# Minibinder design against the ribonuclease P protein component

Target, the ribonuclease P protein component from Actinomycetes: MLPAAHRMRDGDAFRTTIRYGAKAVQSDLVVHLSDASTPTDTTSVGFVVSKAVGNAVVRNRVKRRLRHAVVAPLSDLSTGHRLVIRALATSADSTYSQLEQEIAAGLGKAHEKLRR

Starting minibinder: SHAGESPAERLERLLEWASMYMEFMGSDDLDSLRSFLLQLVRDDAIEATGGREPPDEAAVRADADATLETYLERERAQ

Here is the predicted structure of the unmutated complex.
């Protein structure tokens, strides 16, 4: 369960994170990661579920599962980031364990790219 | 960079962005979508010159409006 304080609400943050952020593609999702304005800012997290995943009911279910699956991987990341997770067409068929593992792996790869 | 991107490939990319933005916002606020597309197209124009020239704002606006019109046409077709 992702706390409300982590919810990304800013459209410009969303655009710049996806467009200019570090990108790590996984089997069922893509991780986009960028730096927030201040290193001590609470990391903001946004979710996008592709229309290829299904109807609104299916997409809302996938988004809810991602909100839960992000919590443990996010706790291993320092503050001061912007994170967008984009679900791919196959994500509705993925297990919770697969989604969590992919987020953790994607965050690790994207974070390495940012530090370079 | 998007060098070698055909006009059709570029349009599909912009339409994907429009769809992603609307999913992120969770609403059908078309003024907000238009502003988002305008920024996206402006970013493309600025990157095309490496930031050395200001974008042609009339061309940017026309491009964003045409993209929005195409997006809406496809949404109605679904």

All structures and outcomes here were predicted by computation, and none was measured in an experiment.

## Binder helix 3 and target Lys51

Step 1 changed binder Glu75, which formed a salt bridge with target Lys51, to Gln. The variant was level by the score with the starting design, which remained the template, the best design so far. Gln75 only grazed Lys51, suggesting that the charge pair had contributed little.

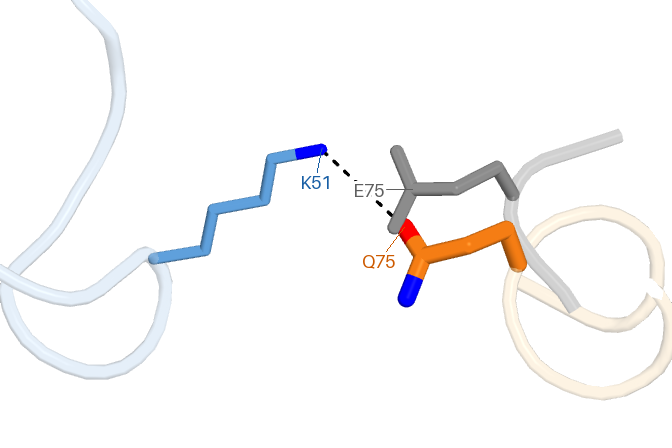
Glu75 to Gln beside target Lys51, with the old side chain in gray, the new one in orange and the target residue in blue. In every panel, a dashed line is a polar contact in that particular model; the discussion ignores those that don't recur across predictions.

Step 2 replaced the same partner of Lys51, Glu75, with Thr. Again the score was essentially unchanged. Thr75 had no lasting target contact, further evidence that this salt bridge was dispensable.

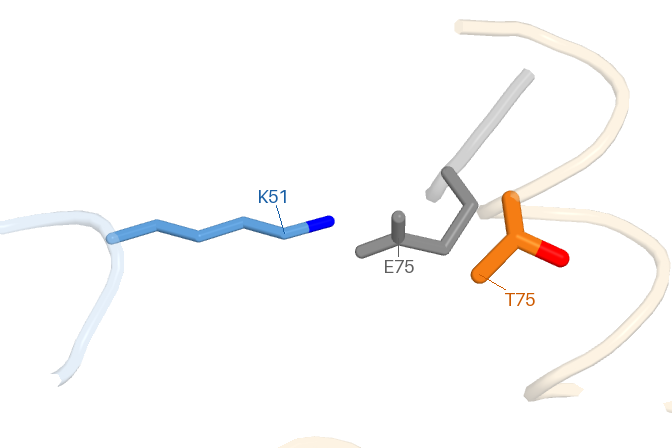
Glu75 to Thr beside target Lys51.

## Binder helices 1 and 2 along target Phe14, Arg19 and Ser50

Step 3 combined His2 to Glu with Phe24 to Pro. His2, in a loop, had brushed target Arg19, while Phe24, in helix 1, lay against target Met8, Arg9, Asp10 and Phe14. The pair was far inferior by the score, and the binder could not be placed reliably. Proline probably disturbed the helix as well as removing the aromatic ring, although its effect was not separated from that of Glu2.

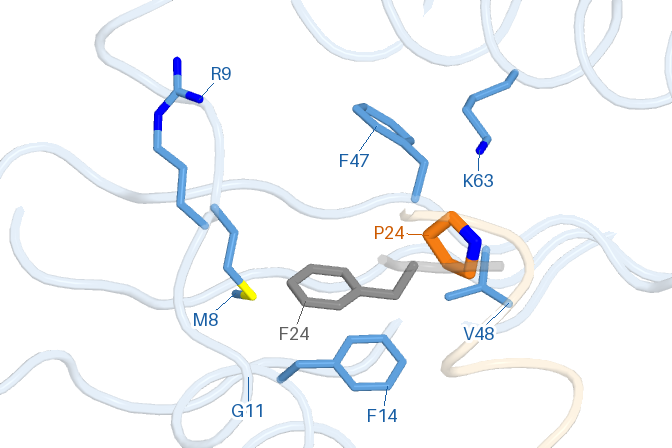
Phe24 to Pro, overlaid on the earlier pose, with target residues including Met8, Arg9 and Phe14.

Step 4 changed Glu16 to Asp in helix 1 and Arg42 to Val in helix 2. Neither old residue had touched the target consistently. This design was superior by the score and became the template. Asp16 rested against target Ser50 and hydrogen-bonded to it and to the Lys51 backbone, whereas Val42 only skimmed target Arg19. Binder Trp17, Ser19 and Met20 gained packing against target Arg86, Lys51 and Ser50 respectively, though some contacts with Arg9 and Arg15 were lost. The shorter acid may have suited the Ser50 loop, and removing an arginine may have eased repulsion from this basic target; neither was tested alone.

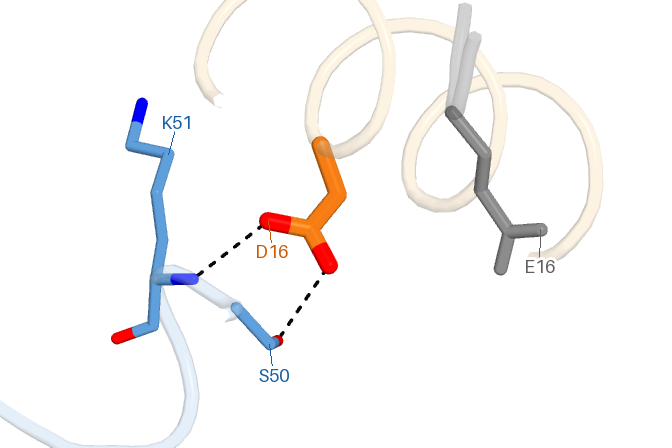
Glu16 to Asp beside target Ser50 and Lys51.

In step 5, binder Phe24, now seated against target Met8 and Phe14, became Trp. By the score, the result was far inferior. The larger ring also reached target Arg9, Asp10 and Gly11, but hydrogen bonds from binder Asp16 to the Lys51 backbone and from binder Tyr21 to Arg15 disappeared. The added bulk may have been accommodated at the expense of contacts elsewhere.

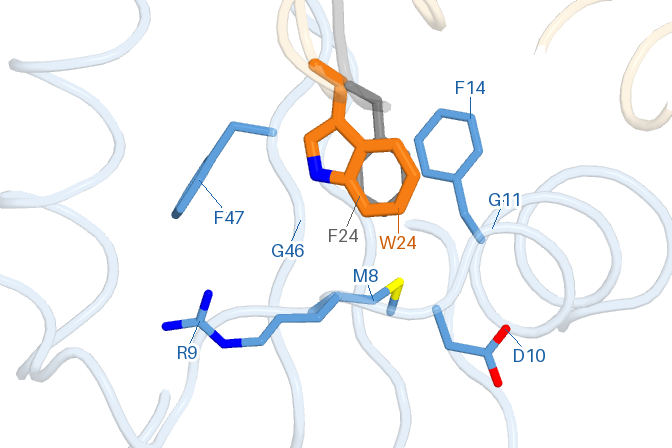
Phe24 to Trp among target Met8 through Gly11 and Phe14.

Step 6 took Gln39 in helix 2, which leaned on target Arg19, to Gly. The substitution proved superior by the score and was carried forward. Gly39 hydrogen-bonded to Arg19 through its backbone, binder Phe36 moved from target Phe14 to Ile18, and Phe24 gained contact with target Val48. Glycine usually costs helix stability, but here losing the side chain may have let Arg19 approach the main chain.

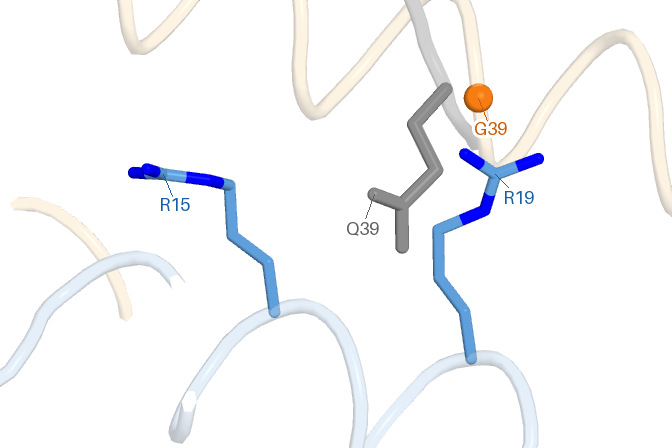
Gln39 to Gly beside target Arg15 and Arg19.

Step 7 paired Trp17 to Met with Leu40 to Ala. Trp17 had packed against target Ile18 and Arg86, and Leu40 had made only glancing contact with Arg19. The variant was inferior by the score, by a wide margin. The binder shifted, Met17 hardly reached target Arg15, and Asp16 lost its hold on Ser50 and Lys51, although the Ala40 backbone hydrogen-bonded to Arg19. Shrinking two hydrophobic residues together may have left too little packing to maintain the pose.

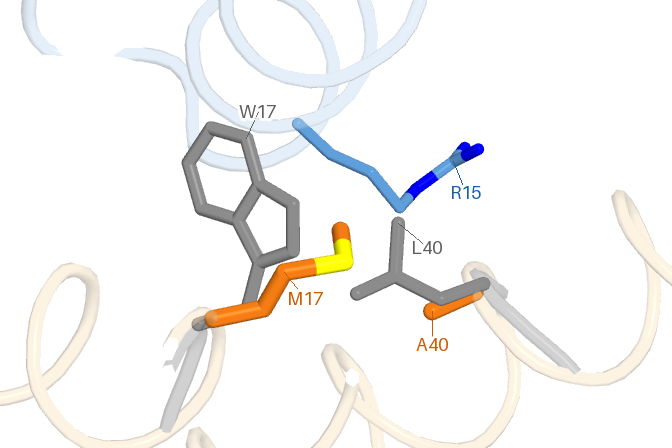
Trp17 to Met and Leu40 to Ala near target Arg15, with the old binder overlaid on the new pose.

## The target patch around Met8 and Phe14

Step 8 changed Phe24 to Trp and Glu69 to Ala. In this template Phe24 touched target Met8, Phe14 and Val48, while Glu69 in helix 3 had no regular target partner. The design came out far inferior by the score. Trp24 spread over target Met8 through Gly11 and Phe14, the pose moved, and Asp16 lost its bond to the Lys51 backbone. Ala69 stayed off the interface, making the tryptophan the likelier cause.

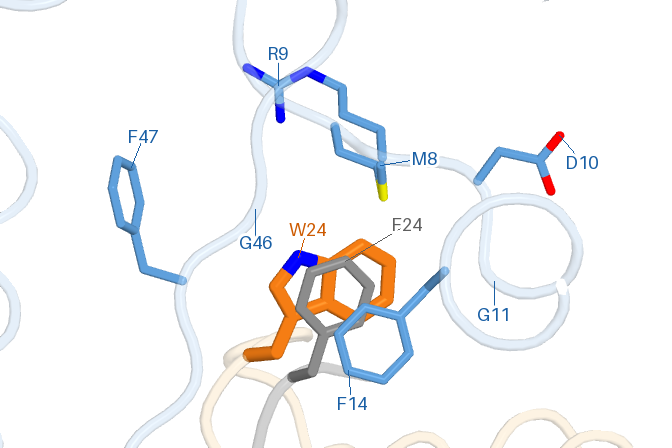
Phe24 to Trp with target residues including Met8, Asp10 and Phe14.

Step 9 made Phe24 to Trp alone, at the same site against Met8, Phe14 and Val48. It too was far inferior by the score, so the drop did not require Ala69. Trp24 kept those neighbors and added target Arg9, Asp10 and Gly11, while binder Met25 lost contact with Gly11. Crowding was possible, but the contacts did not explain so large a loss.

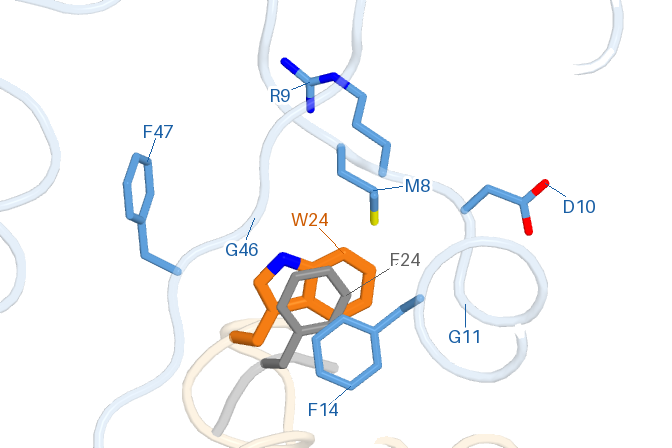
Phe24 to Trp with target residues including Arg9, Gly11 and Phe14.

Step 10 joined Gly4 to Asn, at a loop position without stable target contact, to the same Phe24 to Trp substitution. Once more the variant was far inferior to the template by the score. Asn4 found no partner. Trp24 lay against target Arg7, Gly46, Phe47 and Lys63, with hydrogen bonds to Arg7 and the Met8 backbone, and binder Tyr21 lost its bond to Arg15. This different placement suggested that the ring had no settled fit in this template.

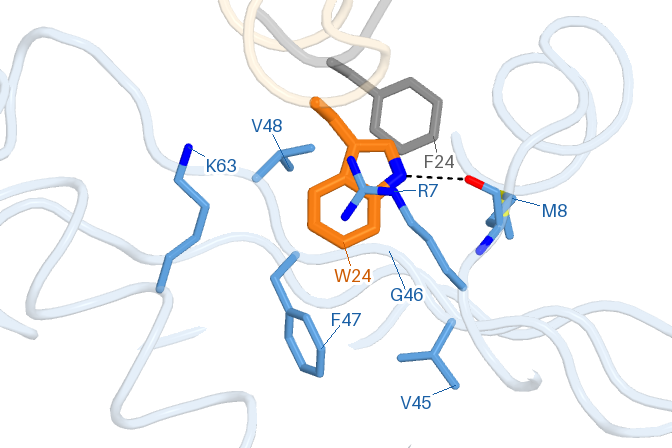
Phe24 to Trp with target residues including Arg7, Met8, Phe47 and Lys63.

## Basic and polar residues of the target

Step 11 shortened binder Glu23, which formed a salt bridge with target Arg59, to Asp. This was inferior by the score. Asp23 paired with target Lys63 instead. With the charge unchanged, the loss may have reflected aspartate's shorter reach or its weaker preference for helices.

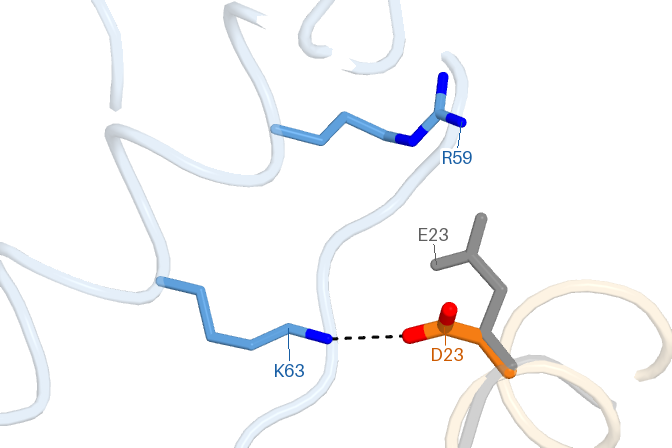
Glu23 to Asp with target Arg59 and Lys63.

In step 12, Gly39, whose backbone bonded to target Arg19, became Asp. The outcome was far inferior by the score, and no dependable binding pose emerged. Although an acid can pair with arginine, a side chain here may have obstructed the close approach that glycine allowed.

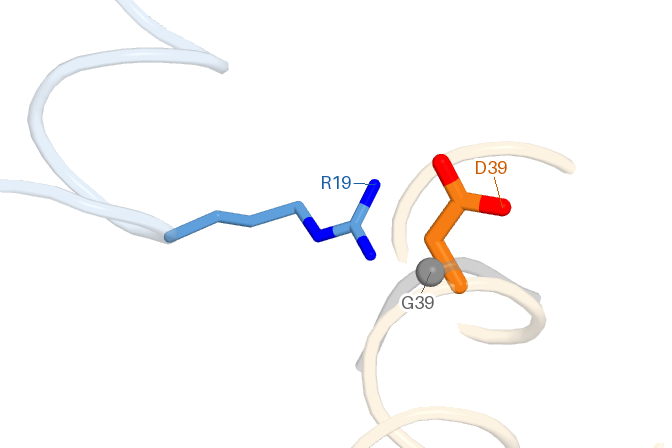
Gly39 to Asp beside target Arg19, overlaid on the earlier pose.

Step 13 combined Glu23 to Asp and Phe24 to Trp, altering both the partner of target Arg59 and the ring against Met8, Phe14 and Val48. Together they were far inferior by the score. Asp23 scarcely met target Lys63, Trp24 contacted Met8, Arg9, Gly11 and Phe14, and Gly39 lost its bond to Arg19. Each substitution had been unfavorable alone, and neither rescued the other.

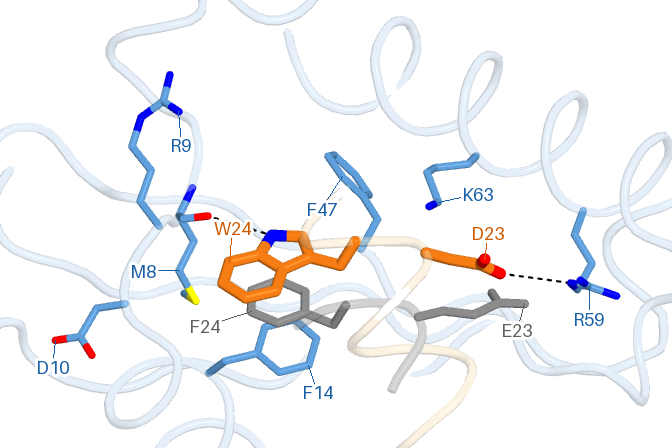
Phe24 to Trp and Glu23 to Asp with target residues including Met8, Phe14, Arg59 and Lys63.

Step 14 returned Asp16 to Glu and Gly39 to Gln. Asp16 had hydrogen-bonded to target Ser50 and Lys51, and Gly39 to Arg19. By the score, the reversion was far inferior. In a shifted pose, Glu16 only brushed target Arg86, Gln39 lay against Arg15, and binder Met20 left Val49 and Ser50. Val42 was still present and evidently could not sustain the earlier gains by itself.

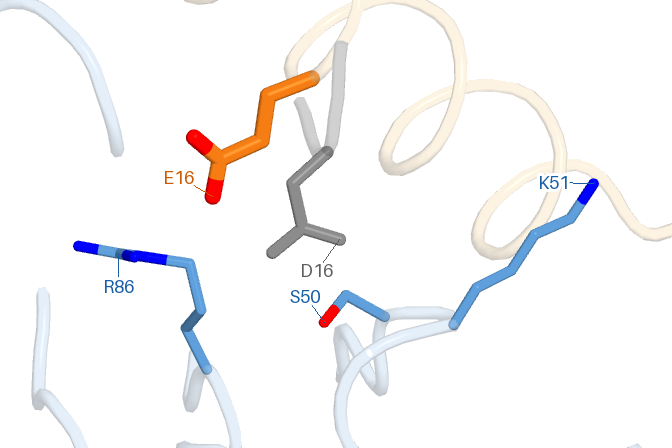
Asp16 to Glu with target Ser50, Lys51 and Arg86.

## The target helix from Gly11 to Tyr20

Step 15 changed Trp17 to Met and Phe24 to Trp. Trp17 had rested on target Ile18 and Arg86, and Phe24 on Met8, Phe14 and Val48. The combination was superior by the score and became the template. The binder shifted, placing Met17 against target Ile18 and Arg19 and Trp24 against Met8, Arg9, Gly11, Phe14 and Gly46. Asp16 exchanged its Ser50 and Lys51 bonds for a salt bridge with target Arg86, and binder His2 hydrogen-bonded to Arg19.

Only Met17 distinguished this design from that of step 9, so the value of Trp24 depended on position 17. The two positions lay two turns apart on one face of helix 1, and a smaller, flexible methionine plausibly let the helix reseat around the larger ring.

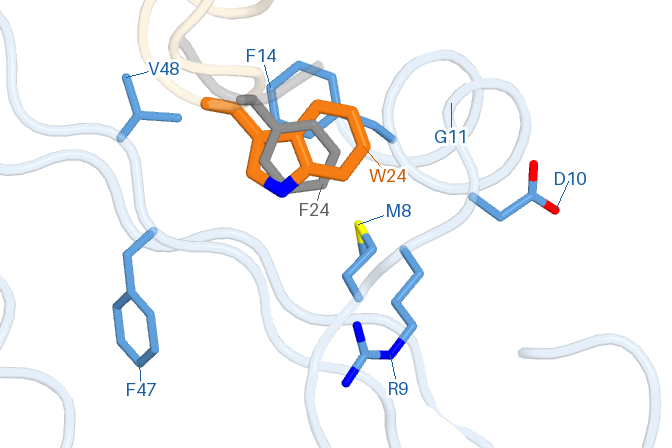
Phe24 to Trp with target residues including Met8, Arg9, Gly11 and Phe14.

Step 16 substituted Leu40 to Met and Asp43 to Thr. Leu40 had packed against target Arg15 and Arg19, while Asp43 formed a salt bridge with Arg15 and touched Tyr20. The variant was far inferior by the score. Met40 still contacted Arg15 and bonded to Arg19 through its backbone; Thr43 hydrogen-bonded to Arg15 and lay against Arg19 and Tyr20. The links from binder His2 to Arg19 and Asp16 to Arg86 vanished. Losing a negative charge beside two arginines was a plausible cause, though Met40 may also have contributed.

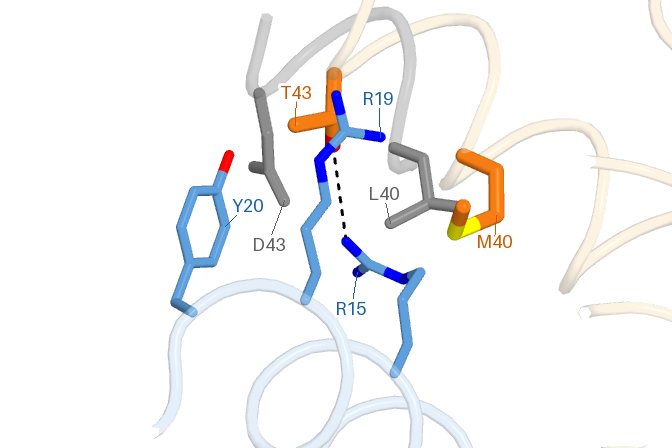
Asp43 to Thr and Leu40 to Met beside target Arg15, Arg19 and Tyr20.

## The whole interface

The best design came from step 15 and carried Asp16, Met17, Trp24, Gly39 and Val42. It was far superior to the start by the score, with a confidently predicted interface.

Final sequence: SHAGESPAERLERLLDMASMYMEWMGSDDLDSLRSFLLGLVVDDAIEATGGREPPDEAAVRADADATLETYLERERAQ

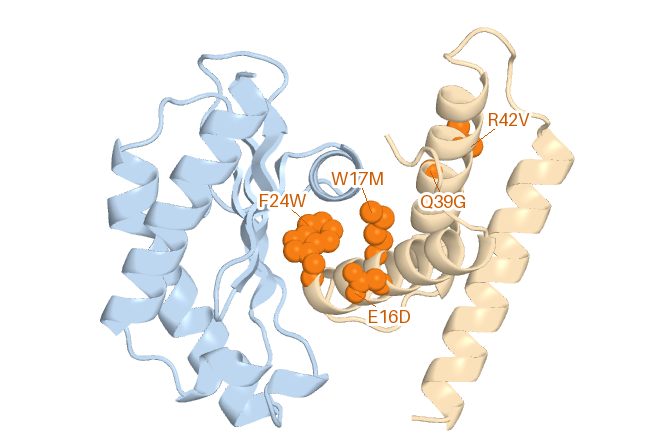
The final complex, with the target in pale blue, the binder in pale orange and side chains that differ from the start as orange spheres.

The predictions favored a hydrophobic binder face, made of Met17, Met20, Tyr21, Trp24 and Phe36, over target Met8, Phe14, Ile18 and Val48. Size had to be balanced along helix 1, with tryptophan at position 17 or 24 but not both. Around this core they favored acids facing target arginines: Asp16 for Arg86, Asp43 for Arg15, and Asp44 and Glu47 for Arg19. They also preferred Glu over Asp at binder position 23 and Gly at 39, while position 75 mattered little.

The models disfavored Asp at position 39 and, with less certainty because they came in paired substitutions, Pro at 24 and the replacement of Leu40 or Asp43.